# A nanobody against a Cupriavidus Hpt domain-containing protein

The target, an Hpt domain-containing protein from Cupriavidus: MTGRIGANDIGPALGGITRGDGALFRELVDRLLQAMAEDLAGLSRAVNAGDWRAAASHVHRIKGSGGLTRYPAMVAAAEDLEQALGRARPVAIRRRMPRFLEAAGALDAELRRLAIGTDAGDAASKSSIF

The starting nanobody, numbered sequentially: QVQLQESGGGLVQPGGSLRLSCAASGSISPYGVMGWYRQPPGKQREWVATIMNPSVTIYADSVKGRFAISRDNAKNTVYLQMNDLKPEDTAVYYCNAPRFKGPSWGQGTQVTVSS

Here is the predicted structure of the unmutated complex.
């Protein structure tokens, strides 16, 4: 069972990289979200066009985000899908795609949760309520 | 936390159409990933379609060209338009919001395709 992964390390992993700097943490989360959005859009276009090489490039970049955030299920799903894309095997690609999309979606959702947690105070402080 | 509620299922003849809705309460980003899955009688749940960003979509082979997934972010709702329905499309349909601690699933809506 390759998907048996321990506790959520995404926030702590990014906190370690940014050494407790809240502004850097927020910037890193935002950059990861932007990169994920670009690569998921690119993946969809590549798959719809049958361009397996371009698809593999997008999957590879999302794998990097999984590694940076210490999310092994993302890395494993990306590696599986990369192998199928590299061999240009449409049936194998479609069989492995949902696991990859689920992992990518979970990472995206957690990054968005972390982004909201870092921005809540700033939004409240702009209010003129005392 | 996200709560999901599917609707729009029913009984339909082969060749017919249905539109499923998945209404979400709570925070769903317009750039989030949402999916439709189905569980045919006596079988495991299987992937149907995924929407990423407002309009980026990927489909399982068995439904490509017949089903269309879409999103209305103002209503926090994802849709599955199902055309040219076949008996093998009979299943409970679930929407799904992937989350790190496990996906959020709705309760499902039954689709039955029978003459």
């Amino acid at each position: 069972m390759t998907g048996r992964i321990g506790a959520n390390d995404i926030g702590p992993a990014l906190g370690g990289i940014t050494r407790g700097d809240g502004a850097l943490f927020r910037e890193l989360v935002d950059r990861l979200l932007q990169a994920m959005a670009e690569d998921l859009a690119g993946l969809s276009r590549a798959v719809n066009a049958g361009d397996w090489r371009a698809a593999a490039s997008h999957v590879h970049r999302i794998k990097g985000s999984g590694g940076l955030t210490r999310y092994p299920a993302m890395v494993a799903a990306a590696e599986d899908l990369e192998q199928a894309l590299g061999r240009a095997r449409p049936v194998a690609i479609r069989r492995r795609m949902p696991r990859f999309l689920e992992a990518a979606g979970a990472l995206d959702a957690e990054l968005r949760r972390l982004a909201i947690g870092t921005d809540a105070g700033d939004a409240a402080s702009k209010s003129s309520i005392f | 936390q996200v709560q999901l509620q599917e609707s729009g299922g029913g009984l339909v003849q082969p060749g017919g159409s249905l539109r499923l809705s998945c209404a979400a309460s709570g925070s769903i980003s317009p750039y989030g990933v949402m999916g439709w899955y189905r569980q045919p009688p006596g079988k495991q749940r299987e992937w149907v379609a995924t929407i990423m960003n407002p309009s980026v979509t990927i489909y399982a082979d068995s439904v490509k060209g017949r089903f269309a997934i879409s999103r209305d972010n103002a209503k926090n709702t994802v849709y599955l338009q199902m055309n040219d329905l076949k008996p093998e499309d009979t299943a409970v349909y679930y929407c799904n919001a992937p989350r790190f601690k496990g996906p959020s699933w709705g309760q499902g809506t039954q689709v039955t395709v029978s003459s």

All structures and outcomes here were predicted by computation rather than measured.

## CDR3 and the tip of CDR2

We begin with P98N, at a CDR3 proline that rested against the target's Glu102 and Gly105. By the model's reckoning, the variant bound about as well as the starting design, which remained the baseline. Asn98 kept only the Glu102 contact, so touching Gly105 seemed dispensable here.

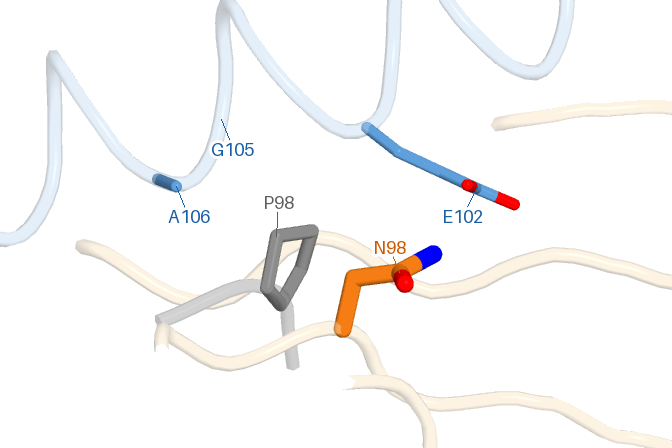
P98N beside target Glu102, Gly105 and Ala106, with the old side chain gray, the new one orange and target residues blue. Each close-up shows one of several predicted models, with close polar atoms joined by dashes; a bond that most other predictions lack is treated as absent in the text.

Trial 2 paired V56H with F100S. Val56 had touched target Ala41, and Phe100 had met target Ala7, Asn8, Ile10 and Tyr71. Binding was predicted to improve, and this became the baseline. Ser100 let go, but the binder shifted, His56 added target Leu40, and the backbone of binder Thr57 and Tyr59 hydrogen-bonded to target Asn48. A better-seated CDR2 may have outweighed the lost ring.

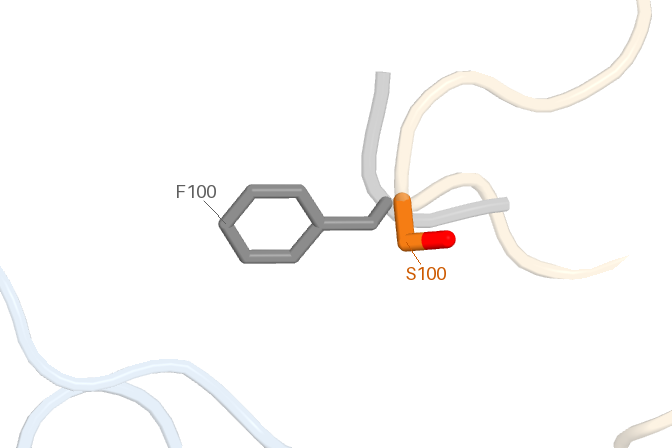
F100S, with the old binder laid onto the new pose and no target residue near enough to draw.

## The CDR2 strand and position 100

Trial 3 combined P30W, T57N, Y59V and R99K. Thr57 and Tyr59 supplied backbone bonds to target Ser44 and Asn48, Pro30 grazed target Ala109, and Arg99 had no lasting partner. The modelled complex was greatly destabilized. The binder sat differently and those bonds vanished, though no single mutation could be blamed.

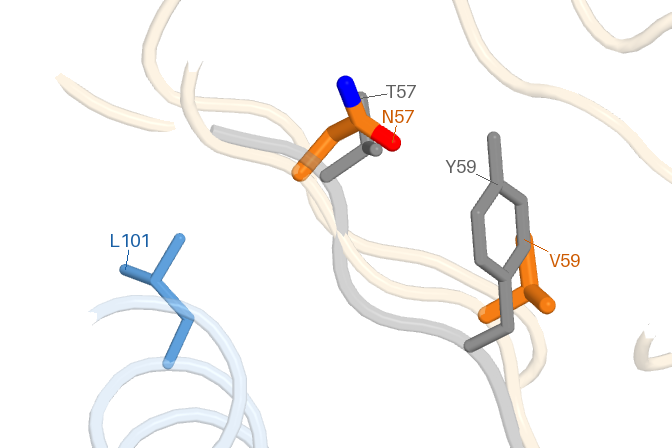
T57N and Y59V near target Leu101, with the old binder laid onto the new pose.

Trial 4 made I58K, at an isoleucine nestled against target Ser44, Val47 and Leu101. The variant was predicted to be far less able to bind. The binder reoriented, putting Lys58 against target Ala106. Presumably the largely hydrophobic patch could not accommodate a charge.

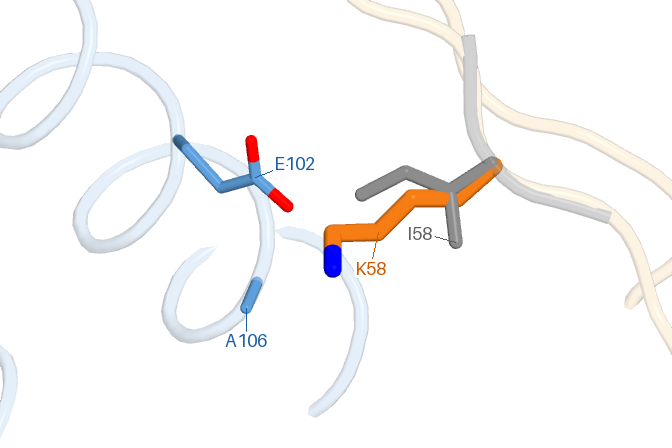
I58K near target Glu102 and Ala106, with the old binder laid onto the new pose.

Trial 5 made S100F, at a serine that had been out of contact. This was likely a better binder, and it became the baseline. With a shift in pose, the ring lay against target Ile10, Tyr71, Ala106, Leu107 and Glu110, probably burying nonpolar surface, and binder Gly32 gained a backbone bond to target Asp108. Only V56H now separated the baseline from the start, so the histidine was evidently useful itself.

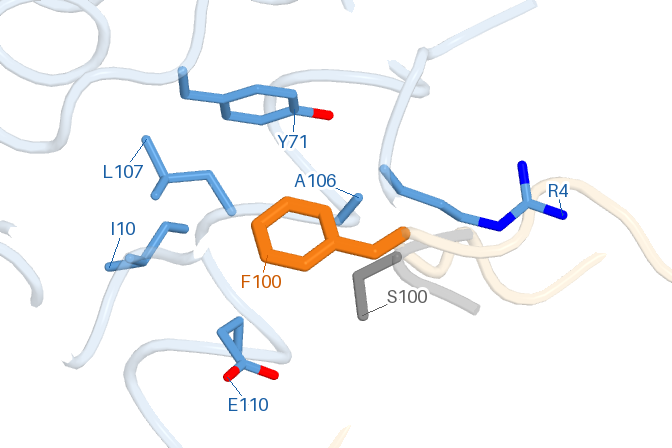
S100F among target Ile10, Tyr71, Ala106, Leu107 and Glu110, with the old binder laid onto the new pose.

Trial 6 brought Y31F, H56R, I58A and G102T. On the target, Tyr31 had touched Ala109, His56 Ala41, and Ile58 Leu43, Ser44 and Leu101; the binder's Gly102 had no regular partner. The computed verdict was strongly destabilizing. No reliable placement emerged, so shrinking Ile58 is only one suspect.

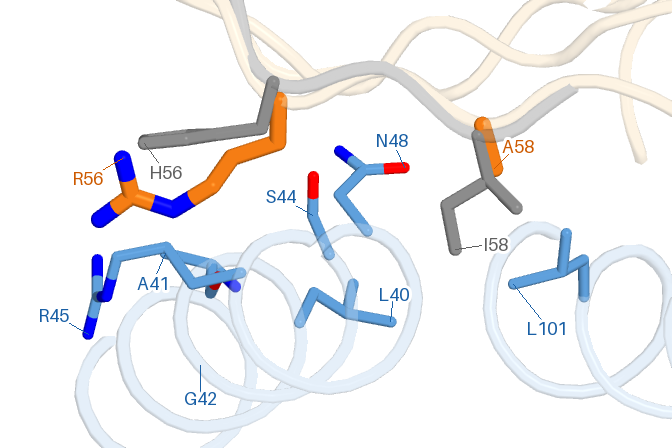
I58A and H56R near target Leu40, Ala41, Ser44 and Leu101, with the variant laid onto the earlier pose.

## Positions 98, 53 and 57

Trial 7 made P98V, where the proline now met target Glu102, Gly105 and Ala106. The model rated it a far weaker binder than the baseline. Val98 kept only Glu102, the Gly32 bond broke, and Phe100 left target Ile10 and Tyr71. In this setting, proline's rigidity may have helped position the loop.

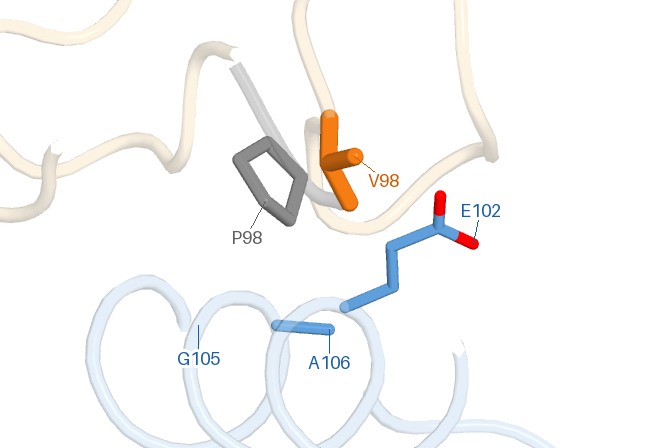
P98V beside target Glu102, Gly105 and Ala106.

Trial 8 made N53R, at an asparagine that just brushed target Arg112. Binding would probably be about unchanged, and the baseline stood. Arg53 formed a salt bridge with target Asp108 and bonded to the backbone of target Leu33. However, it approached the like-charged Arg112, and the contacts of binder Tyr31 and Gly32 were lost, so gains and costs may have cancelled.

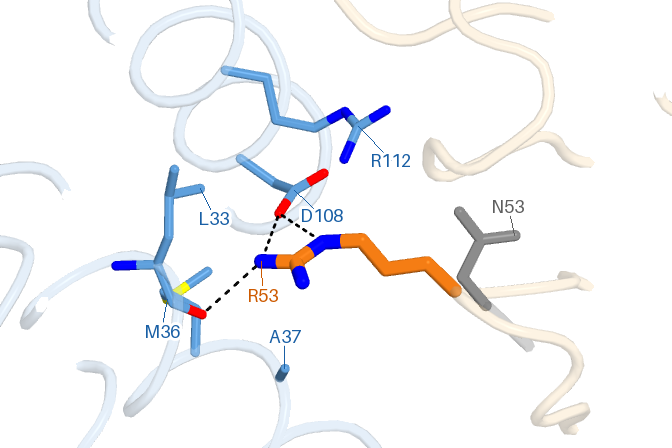
N53R among target Leu33, Ala37, Asp108 and Arg112.

Trial 9 made T57I, at the threonine whose backbone bonded to target Ser44 and Asn48. The predicted complex was much less stable. The Asn48 bond went, as did the contacts of binder Tyr31 and Gly32. These are backbone or distant effects, and they do not explain why the side chain mattered so much.

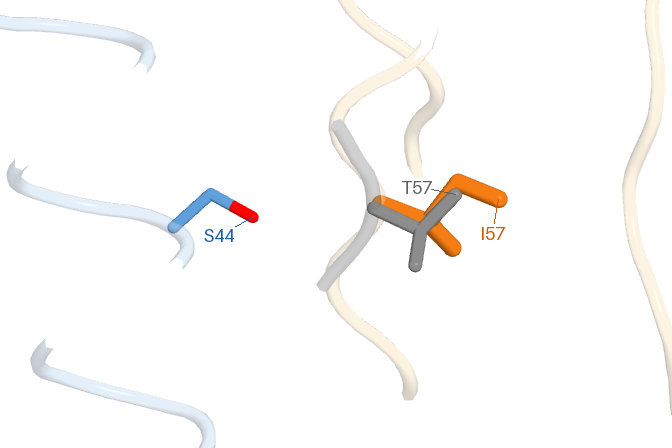
T57I beside target Ser44.

## CDR3 and its neighbouring loops

Trial 10 combined Y31L, H56F, P98G and F100R. On the target, Tyr31 had met Ala109, His56 Ala41, Pro98 the Glu102 stretch, and Phe100 the Ile10 and Tyr71 patch. The variant was expected to bind less well. In a new orientation, Phe56 lay across target Leu40, Leu43, Ser44 and Leu101, but Leu31 detached, and Gly98 and Arg100 merely skimmed the target's own Pro98. Losing the CDR3 grip plausibly outweighed the CDR2 gain.

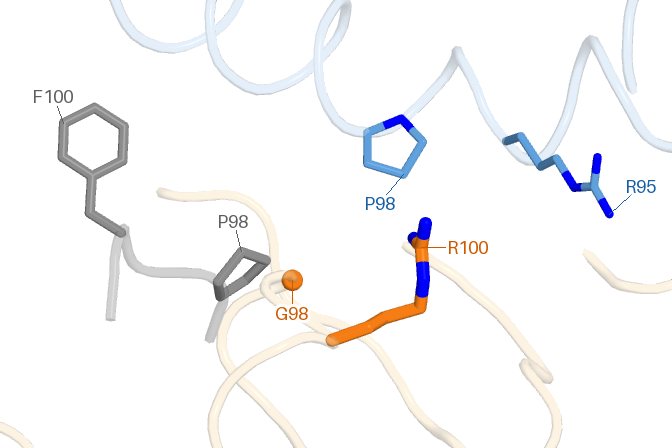
F100R and P98G near target Arg95 and Pro98, with the old binder laid onto the new pose.

Trial 11 joined N53R and P98V, at residues near target Arg112 and Glu102 respectively. This was likely a far poorer binder. Arg53 sat by Arg112 without its salt bridge, and Phe100 again left Ile10 and Tyr71, echoing P98V alone.

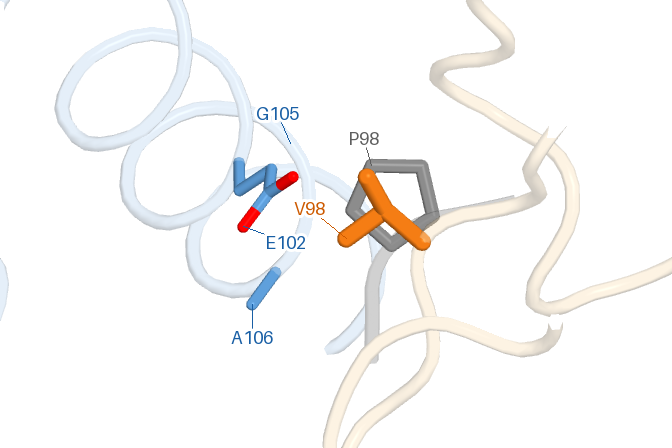
P98V beside target Glu102, Gly105 and Ala106.

Trial 12 made P98D, again replacing the proline against target Glu102, Gly105 and Ala106. The prediction was strongly unfavorable for binding. Asp98 held no lasting contact, and Phe100 lost Ile10 and Tyr71. Repulsion from Glu102 may have compounded the loss of proline.

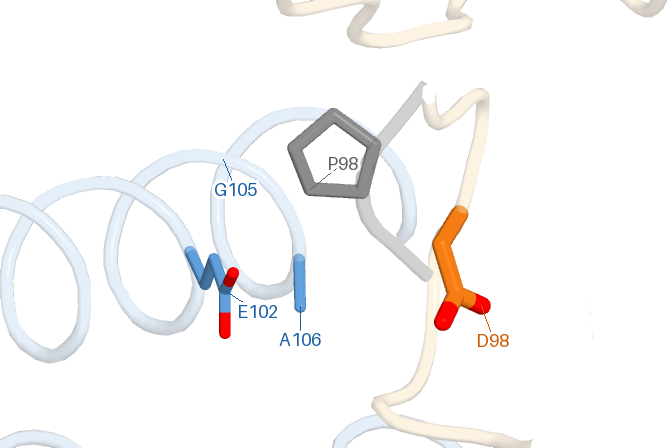
P98D beside target Glu102, Gly105 and Ala106.

Trial 13 combined H56F, T57L, P98G and R99Y. The old residues had touched, in order, target Ala41, Ser44 and Asn48, the Glu102 stretch, and, faintly, Ala106. The model judged binding far weaker. Phe56 spread over the Leu40 patch, Leu57 kept its backbone bonds, and Tyr99 met target Pro98. But Gly98 disengaged and binder Ile58 lost target Leu101, perhaps the costlier changes.

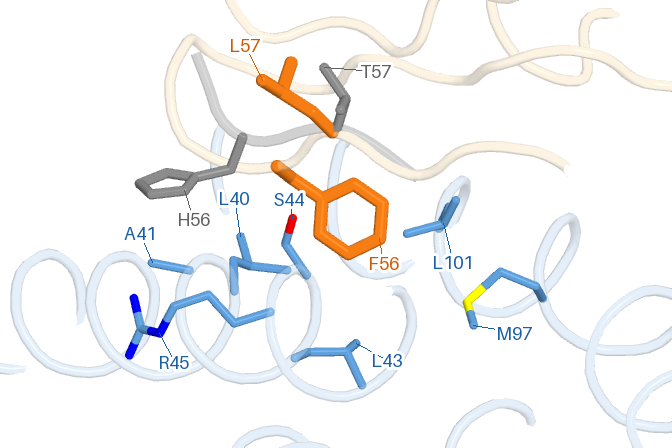
H56F and T57L near target Leu40, Ala41, Leu43, Ser44 and Leu101.

Trial 14 made M52K, T57S, P98R and F100W. Met52 had leaned on target Leu40, Thr57 had bonded to Ser44 and Asn48, and Pro98 and Phe100 had covered the surface from Glu102 to Tyr71. Binding would probably be severely compromised. The model could not settle on an arrangement, leaving the cause open, although lysine seems ill suited to a leucine neighbour.

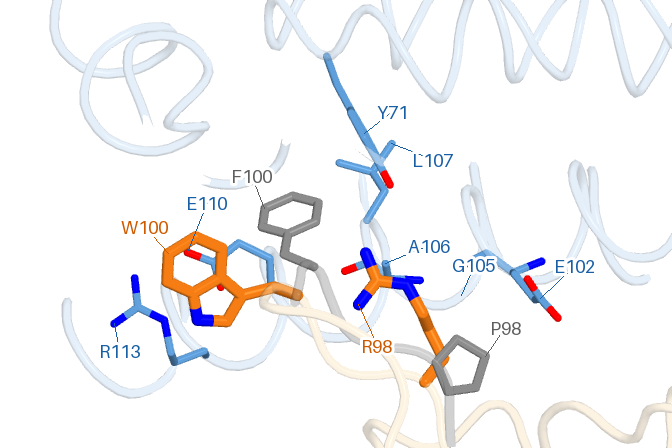
F100W and P98R near target Tyr71, Glu102, Ala106 and Glu110, with the variant laid onto the earlier pose.

## CDR1 and the centre of the interface

Trial 15 paired M52L and N53R, at residues touching target Leu40 and, lightly, Arg112. The modelled complex was about as stable as before, and the baseline stood. Leu52 kept Leu40 and Arg53 bridged to Asp108, much as N53R had alone, suggesting that leucine was an even exchange for methionine.

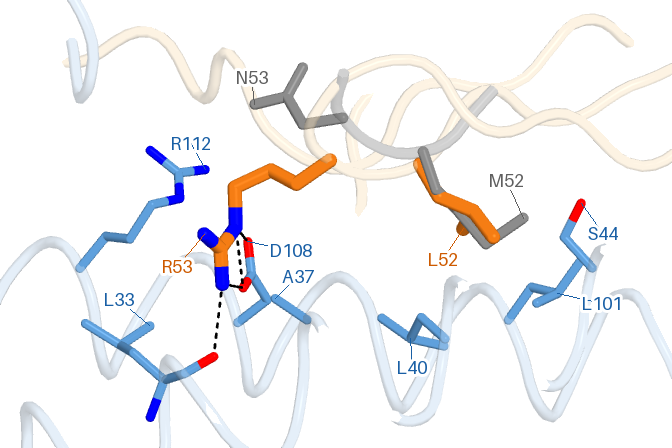
N53R and M52L near target Leu33, Leu40, Asp108 and Arg112.

Trial 16 combined V33T, M52L, N53R and P98V. On the target, Val33 had touched Gly105, Met52 Leu40, Asn53 Arg112, and Pro98 Glu102, Gly105 and Ala106. The variant was predicted to bind better, and all four mutations entered the baseline.

The binder shifted, with Thr33 lightly touching target Leu101, Glu102 and Gly105. Arg53 bridged to Asp108, Phe100 kept Ile10 and Tyr71, and binder Tyr37 and Trp47 reached target Pro98 and Arg94. Compared with trial 11, adding V33T and M52L had rescued a poor pair, perhaps by reseating the binder so that Val98 fitted.

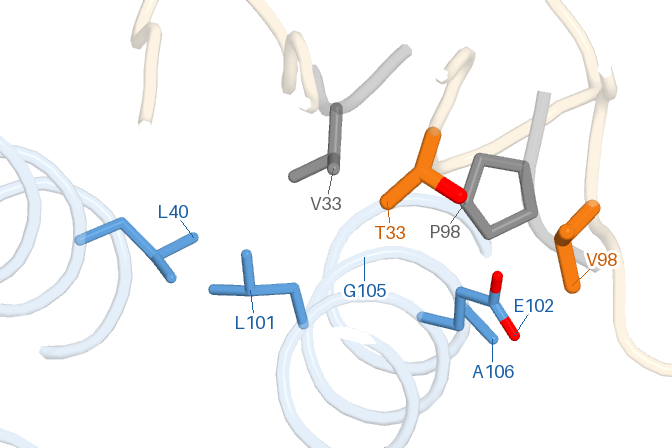
P98V and V33T near target Leu101, Glu102, Gly105 and Ala106.

Trial 17 made G32S and F100G. Gly32 had skimmed target Gly105, Ala106 and Ala109, while Phe100 covered target Ile10, Tyr71, Ala106 and Glu110. This was likely a poorer binder. Ser32 lost touch and Gly100 only brushed the surface. The missing ring is a plausible cause, though it was not tested separately here.

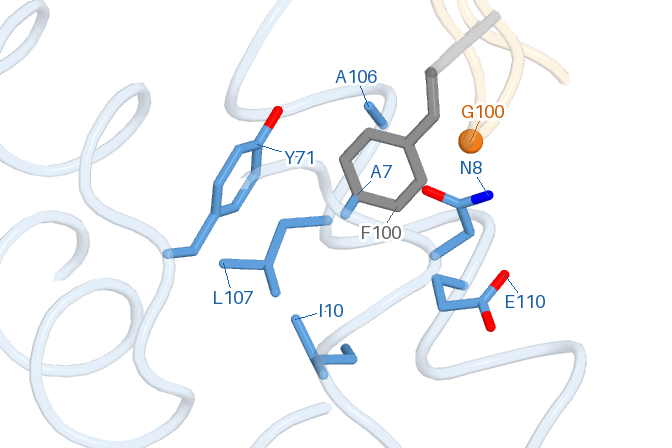
F100G near target Ile10, Tyr71, Ala106 and Glu110.

Trial 18 paired G32T, at that same lightly touching glycine, with I58Y, at the isoleucine against target Ser44, Val47 and Leu101. The computed effect was strongly destabilizing. Tyr58 bonded to the backbone of target Leu40, but Thr32 detached, binder Tyr59 lost its Asn48 bond, and Phe100 left Ile10 and Tyr71. Either larger side chain may have unseated the binder.

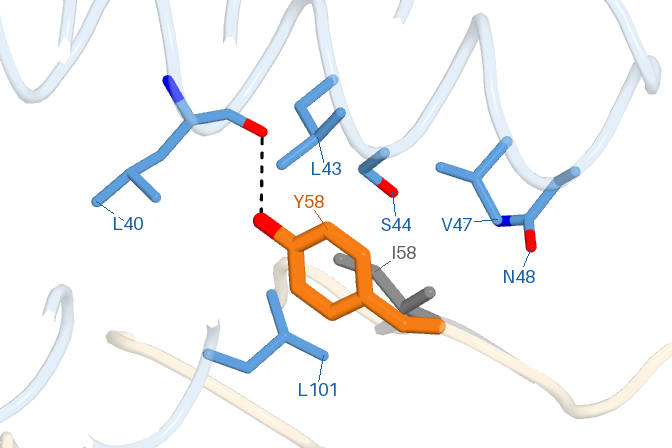
I58Y among target Leu40, Leu43, Ser44, Val47, Asn48 and Leu101.

## What the target asks of a binder

The best design came from trial 16. It carried V33T, M52L, N53R, V56H and P98V, and was predicted to bind far better than the start, with a confidently modelled interface.

Its sequence: QVQLQESGGGLVQPGGSLRLSCAASGSISPYGTMGWYRQPPGKQREWVATILRPSHTIYADSVKGRFAISRDNAKNTVYLQMNDLKPEDTAVYYCNAVRFKGPSWGQGTQVTVSS

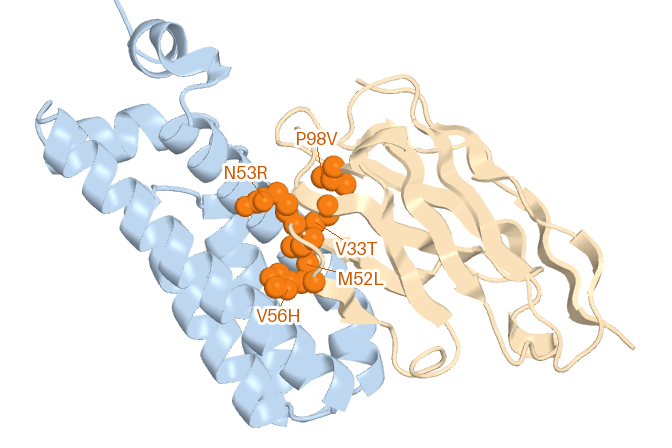
The final complex, with the target pale blue, the binder pale orange and side chains that differ from the start as orange spheres.

The predictions favor a CDR2 seated along the target helix from Leu40 to Asn48. In the binder, that means leucine or methionine at 52, histidine at 56 and isoleucine at 58, with the backbone of Thr57 and Tyr59 supplying hydrogen bonds. They also favor phenylalanine at 100, against target Ile10 and Tyr71. The framework contributes too: binder Trp47 covers target Arg94, Met97 and Pro98, and binder Tyr37 joins Asn96 of CDR3 in hydrogen-bonding to target Glu102.

Other choices depended on context. Arg53 could pair with target Asp108 but brought no predicted gain alone, and Val98 was favored only alongside Thr33, Leu52 and Arg53.

The predictions argue against lysine at 58, isoleucine at 57 and aspartate at 98. More tentatively, since these changes came in combination, they discourage resizing Ile58 or enlarging Gly32.